A tryptophan in a proline-flanked loop marks one side of this site, and a helix carrying a second tryptophan marks the other. The target is Response regulator 12 from Achromobacter, possibly just one domain of it, and the binder is a 94-residue minibinder. All structures and outcomes here are computed, and none has been checked by experiment.

Target: MMNAENLSVEQTTILIVEDDETARWLLGEILAGEGYAVFEASNADEAMRRLTECPEIRMVISDIEMPGSMDGLEMAILIHRRSPNIGMLLTSGRRVPAAYNLPPGVRFIPKPWLPQDLIREIEALLVPEN

Starting binder: SKKGRRRFIRDLLLFLLQLFSWLAEYIAEGGEAEDFFKESENGELDKKKIEELYEVLKEYDEDLAEKYKEAIDNNDFAKAFDAVAEMKKIIAAQ

Predicted complex (target, then binder):
């Protein structure tokens, strides 16, 4: 039986940064199915604009490799400096960043990942540490 | 159930989009598909997922299924990626 505290929990908002339309749509479906509110961006510049426009965004999921002015790791560093309470989950097929190069609140999951592993990483980032 | 099957197909498509994107890059850089799967921790399971999608596709769109199989047989993972991307239309139509 769910207790009354679970009924009052606000919906967590996640921003997806993914340049492939189909992968972006499918990931959005997975996250919405888990109860998250979802915003989308196709590159870092659009992602940074979304973050400015939508202060409710709590977490960003992004490829490391993406077109535009900066890659996903550079973007994560910038976001951490501006808004350290926003969690970041980075993903890549070929490039695995050394853990000591990741700011606090930034985690990594290598491709290809399964939805249950992605959700586990998201949940880990949402646990309050600060 | 229909909800469980949609979730299964959704998850399979996203996994294979990730895999085929990586494979296409690996081959474009001079790699061989056999070596990719041999060196992968989960290479045989990944091959099973590739075949599983073919069986799913035959149920929904036989022409797309044959397009996908031809891409796989020719190690053309960019075309395989495109075929998987077309499959979201099948899910959206359901």

At the outset, binder helix 1 lies between the target's helix and its K111–P115 loop, with binder L14 against target A23, L26, L27 and W113. Binder helix 5 meets target D20, E21, T22 and W25. Each step makes substitutions in the incumbent, the best binder so far.

What does K88Y do in helix 5? The modelled interface deteriorates sharply. The lysine forms a salt bridge with target E21 and lies against T22 and W25. Tyrosine keeps W25 and hydrogen-bonds to target E29, but gives up E21 and T22. The pose shifts, and binder L14 leaves target A23 and L26. A rigid, neutral ring seems a poor replacement for a flexible, charged chain, and the starting design stays.

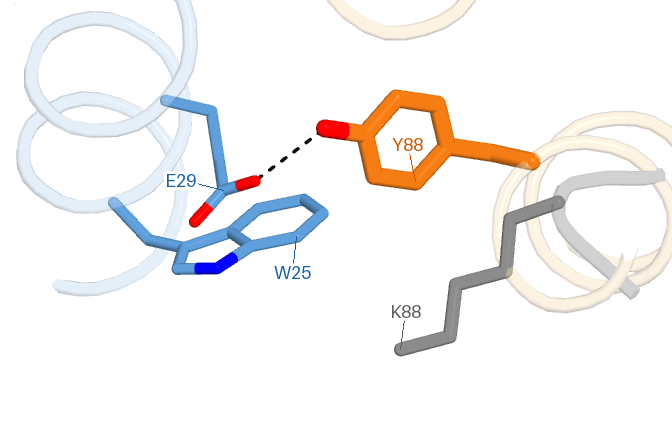
K88Y near target W25 and E29, with the old binder laid onto the new pose, the old side chain gray, the new one orange and target residues blue. These views use one predicted model apiece and draw its polar contacts as dashes; the text follows the consensus of the predictions, so the two can differ.

How does Q18N/A92V fare? It outperforms the starting design in silico and becomes the incumbent. In helix 1, the shorter asparagine keeps the hydrogen bond to the target's W113 backbone, while losing the other W113 hydrogen bond and the packing on K111 and P112. In helix 5, valine reaches target W25, which alanine does not steadily touch. Binder L14, F15 and L19 also gain contacts. Added nonpolar packing may explain the gain, though neither substitution can be credited alone.

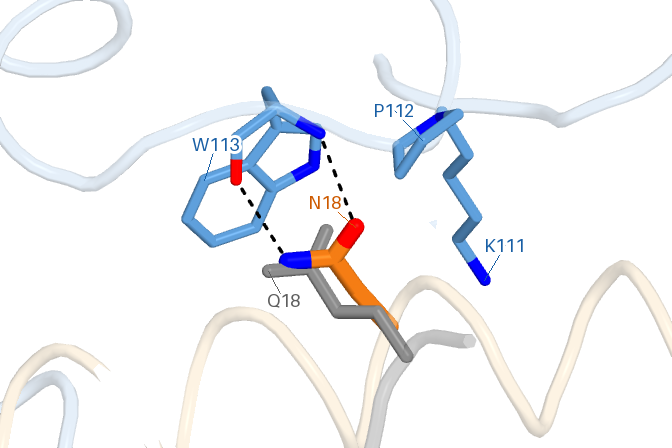
Q18N beside target K111, P112 and W113.

What about W22Q, further along helix 1? The modelled interface is about as good as before. The tryptophan rests on target G93, R94 and K111, and glutamine keeps G93 and K111. Binder N18 loses its hold on W113 and binder S21 its hydrogen bond to K111, while small contacts form elsewhere. The large ring appears dispensable, but the incumbent stays.

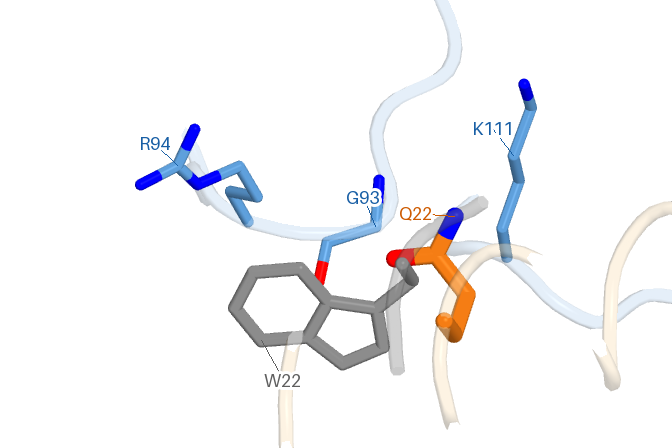
W22Q with target G93, R94 and K111.

What follows from E25S in the same helix? It underperforms badly in silico and is dropped. The glutamate sits near target E65, a like charge, whereas serine has no steady partner, so one might expect relief. Binder S21 loses its bond to K111, but W22Q breaks that too without harm. These contacts do not explain the decline, though the glutamate may be useful for its attraction to nearby target R94.

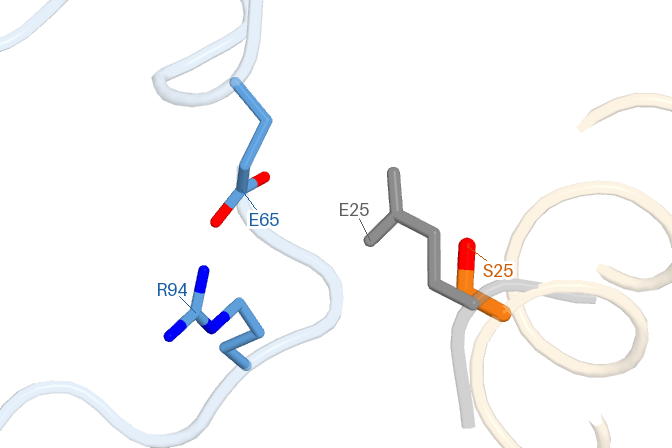
E25S near target E65 and R94.

Where does S21I/F36Y lead? The modelled interface deteriorates greatly, and the pair is discarded. Isoleucine in helix 1 cannot make serine's hydrogen bond to target K111 and finds no lasting contact. The tyrosine in helix 2 only grazes target P112. Meanwhile, binder L14 loses target A23, F15 loses P112, and N18 loses its bond to the W113 backbone. Helix 1 seems to be unseated, by either substitution or both.

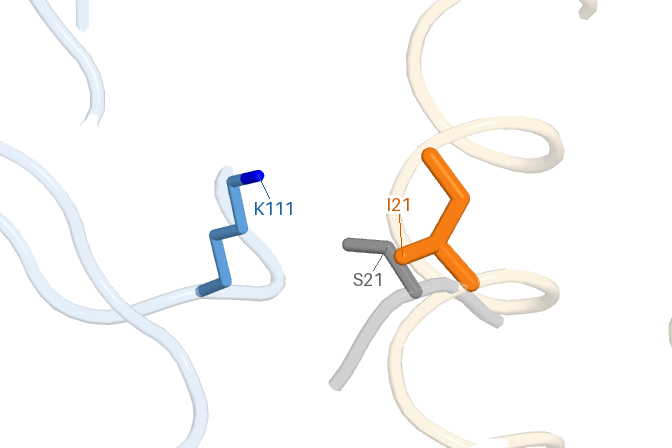
S21I beside target K111.

What happens with W22L? The modelled interface improves, giving a new incumbent. Leucine keeps target G93 and K111 and trades R94 for P112. As with glutamine here, binder N18 lets go of W113. Since glutamine only matches tryptophan, smaller size alone is probably not the reason. A compact nonpolar side chain plausibly suits the proline ring and the hydrocarbon stem of the lysine.

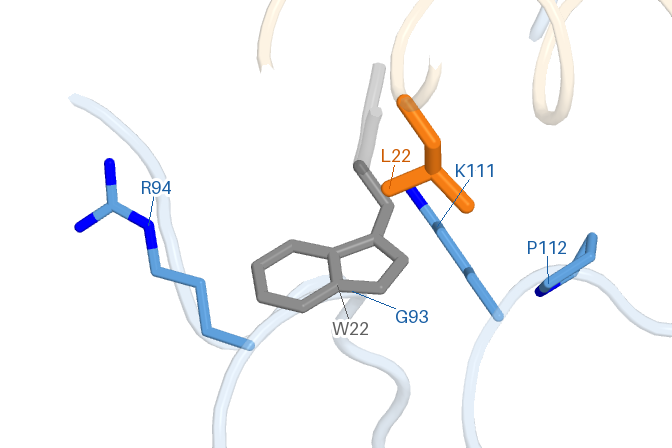
W22L among target G93, R94, K111 and P112.

How does K88Y/V92E compare? It underperforms the incumbent by a wide margin in silico and is set aside. Tyrosine retains only target W25, losing the lysine's salt bridge to E21 and its packing on T22 and L26. Glutamate gives up valine's contact with W25 and brings a negative charge close to target E29. Binder L14 again leaves target A23. The repulsion may add to the damage, but K88Y is costly even alone.

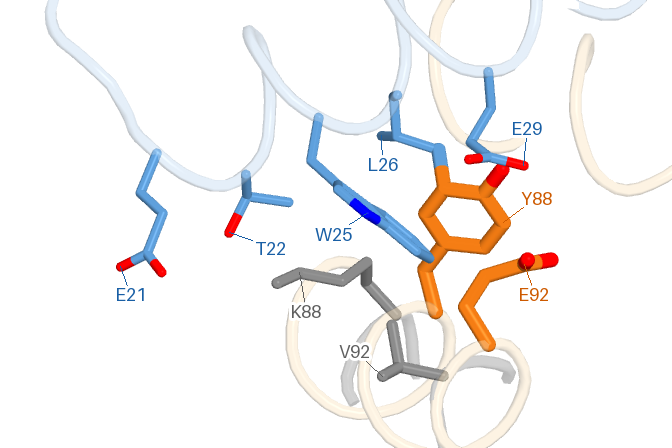
K88Y/V92E facing target E21, T22, W25, L26 and E29.

What comes of R10L, early in helix 1? This variant outperforms the incumbent in silico and replaces it. Arginine lies against target E29 and I30, whereas leucine lies against W25 and I30. Binder R6 now forms a salt bridge with target E29. The likely benefit is a better match, with an uncharged side chain covering a nonpolar patch.

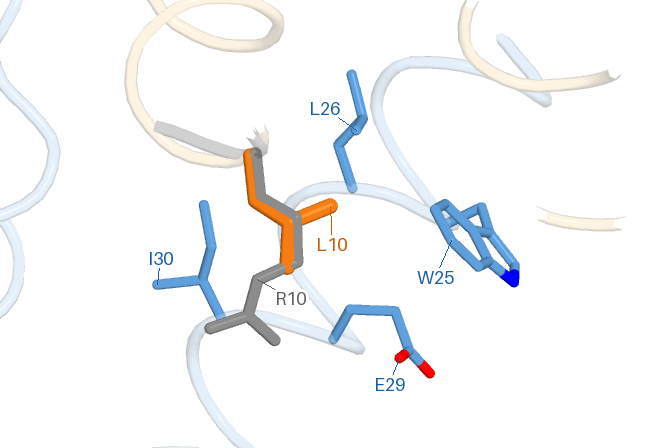
R10L with target W25, L26, E29 and I30.

Does K49L in helix 3 matter? The modelled interface is essentially unchanged. Lysine and leucine both merely brush target L114, so the position is probably too peripheral to reward a nonpolar residue. The incumbent keeps its lysine.

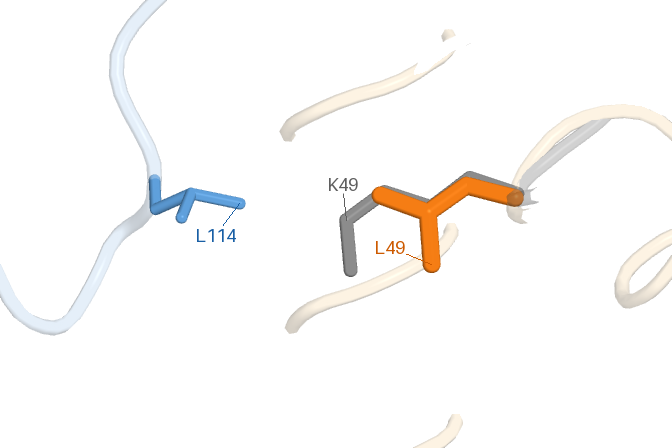
K49L near target L114.

And L10T/K49L? The pair performs on a par with the incumbent in silico and is not adopted. Threonine touches target L26 in place of leucine's W25 and I30, binder K88 regains L26, and position 49 stays marginal. Position 10 therefore seems to accept more than one modest, uncharged side chain.

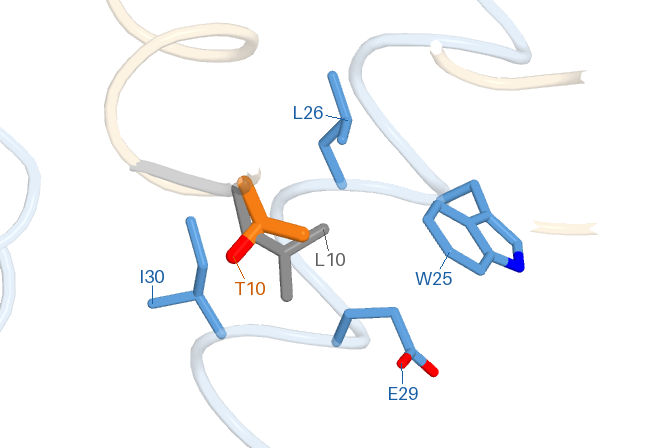
L10T among target W25, L26, E29 and I30.

What is the effect of D11N in helix 1? The modelled interface holds level, so the aspartate stays. The similarly shaped asparagine rests on target P115 just as aspartate does, suggesting that this contact needs no charge. Binder R7 loses its salt bridge with target E34 at no evident cost.

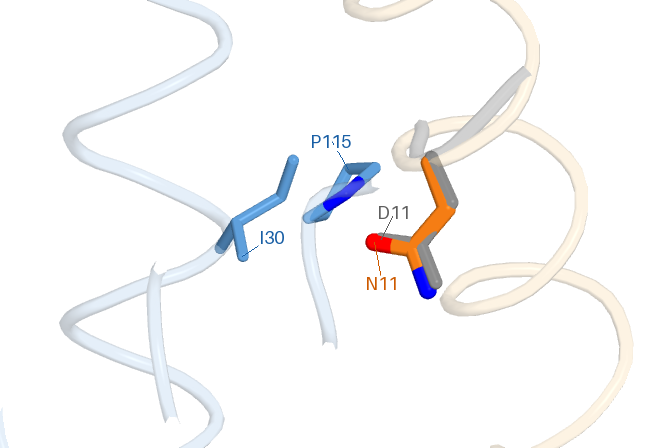
D11N near target I30 and P115.

How about L19M, also in helix 1? In silico the variant roughly ties the incumbent, which remains. Leucine sits against target P112, while the more flexible methionine only skims it. Binder F15 and L22 also cover that proline, which may be why the looser contact matters little.

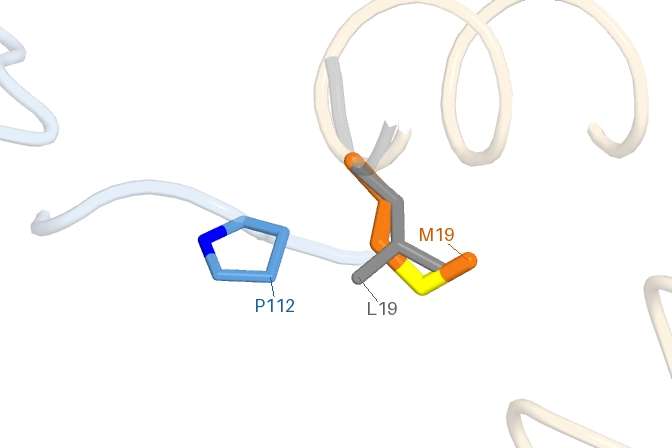
L19M beside target P112.

What does A85Q/I91E do to helix 5? The modelled interface deteriorates, and the pair is rejected. Glutamine keeps alanine's contact with target T22, but glutamate loses isoleucine's contact with W25, and binder K88 no longer pairs with target E21. Replacing a nonpolar neighbour of the tryptophan with a charge is a plausible cause, although the two substitutions are not separated.

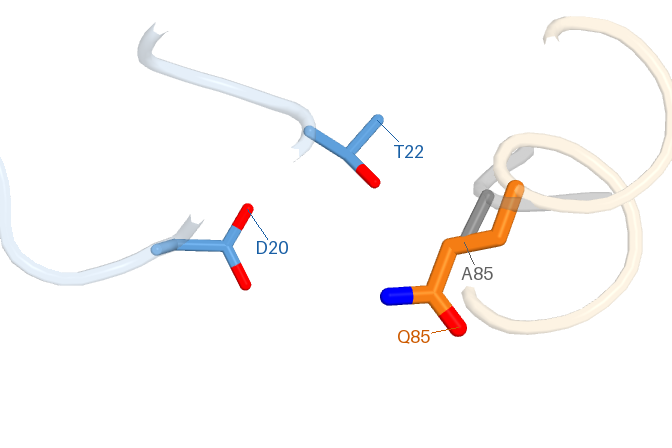
A85Q near target D20 and T22.

What changes with R6M, near the start of helix 1? The modelled interface neither improves nor deteriorates appreciably. Arginine's salt bridge with target E29 disappears, and methionine finds no steady partner. An ion pair at the edge may be worth little because water competes for both charges. The incumbent stands.

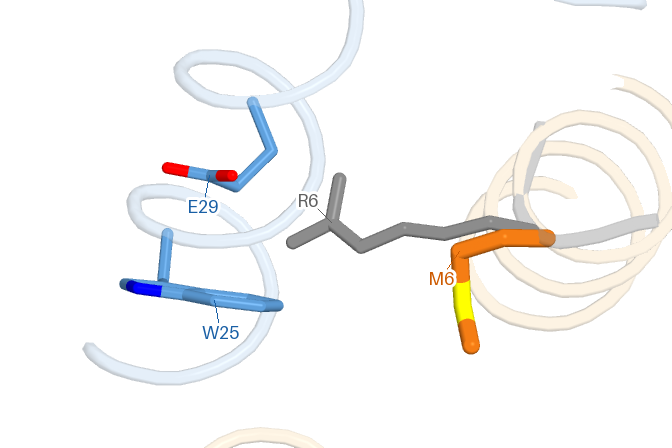
R6M near target W25 and E29.

How does R6H/I91V turn out? It comes out about even in silico and is not carried forward. Histidine also loses the bridge to target E29, and the shorter valine keeps only a glancing contact with W25. Binder K49 settles against target L114, while binder K88 loses its bridge to E21. That last loss is tolerated here, so it probably cannot by itself explain the earlier declines in helix 5.

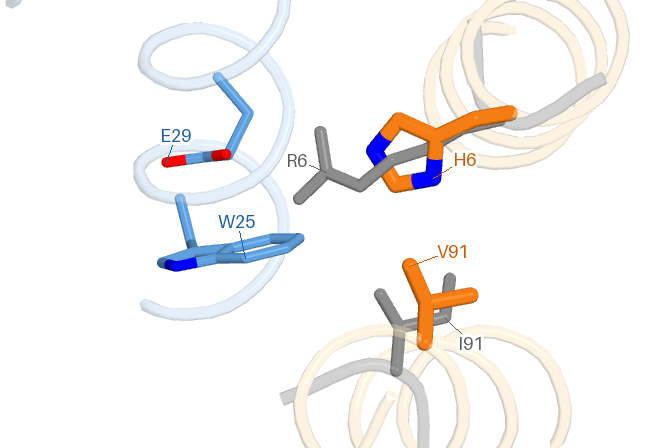
R6H/I91V with target W25 and E29.

What results from N18Y? The modelled interface deteriorates severely, and the incumbent is retained. Asparagine lies against target K111, but with tyrosine the binder cannot be placed with any confidence, so there are no new contacts to interpret. Glutamine and asparagine both fit here, which suggests that the ring is too bulky for the space beside the loop.

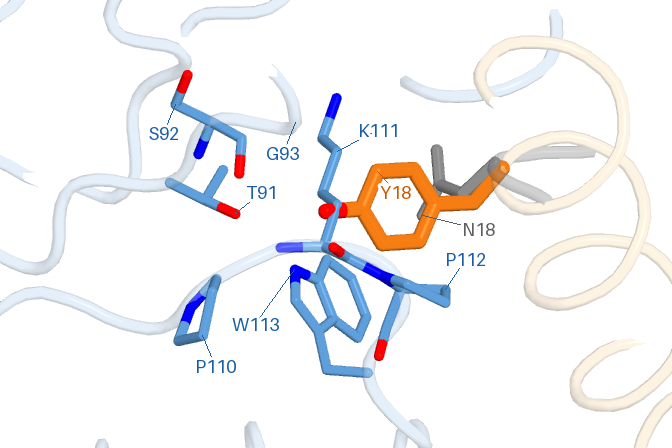
N18Y laid onto the earlier design's pose, among target T91, S92, G93, P110, K111, P112 and W113.

The best design carries R10L/Q18N/W22L/A92V. It far outperforms the starting binder in silico, and its interface is predicted with confidence.

Final binder: SKKGRRRFILDLLLFLLNLFSLLAEYIAEGGEAEDFFKESENGELDKKKIEELYEVLKEYDEDLAEKYKEAIDNNDFAKAFDAVAEMKKIIVAQ

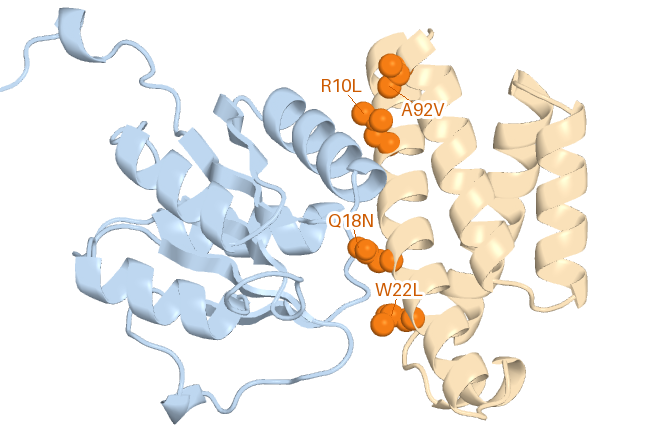
The whole final complex, with the target pale blue, the binder pale orange and the side chains that differ from the start as orange spheres.

What, then, does this target want? The predictions favor a nonpolar face on helix 1. Binder L13, L14 and L17 cover the target helix, while L14 and F15 meet target W113, although none of these binder residues is varied here. Binder position 10 favors leucine, or apparently threonine, over arginine. Position 22 favors leucine against target G93, K111 and P112, and position 18 suits a small amide.

Among the polar residues, the predictions favor keeping binder E25, which pairs with target R94 in the final model, and, less certainly, binder S21. On helix 5, they favor lysine at 88, spanning target E21, T22 and W25, with nonpolar residues at 91 and 92 beside that tryptophan. Binder positions 6, 11, 19 and 49 tolerate the substitutions tried. The changes to avoid are tyrosine at binder 18 or 88, serine at 25, and probably glutamate at 91 or 92.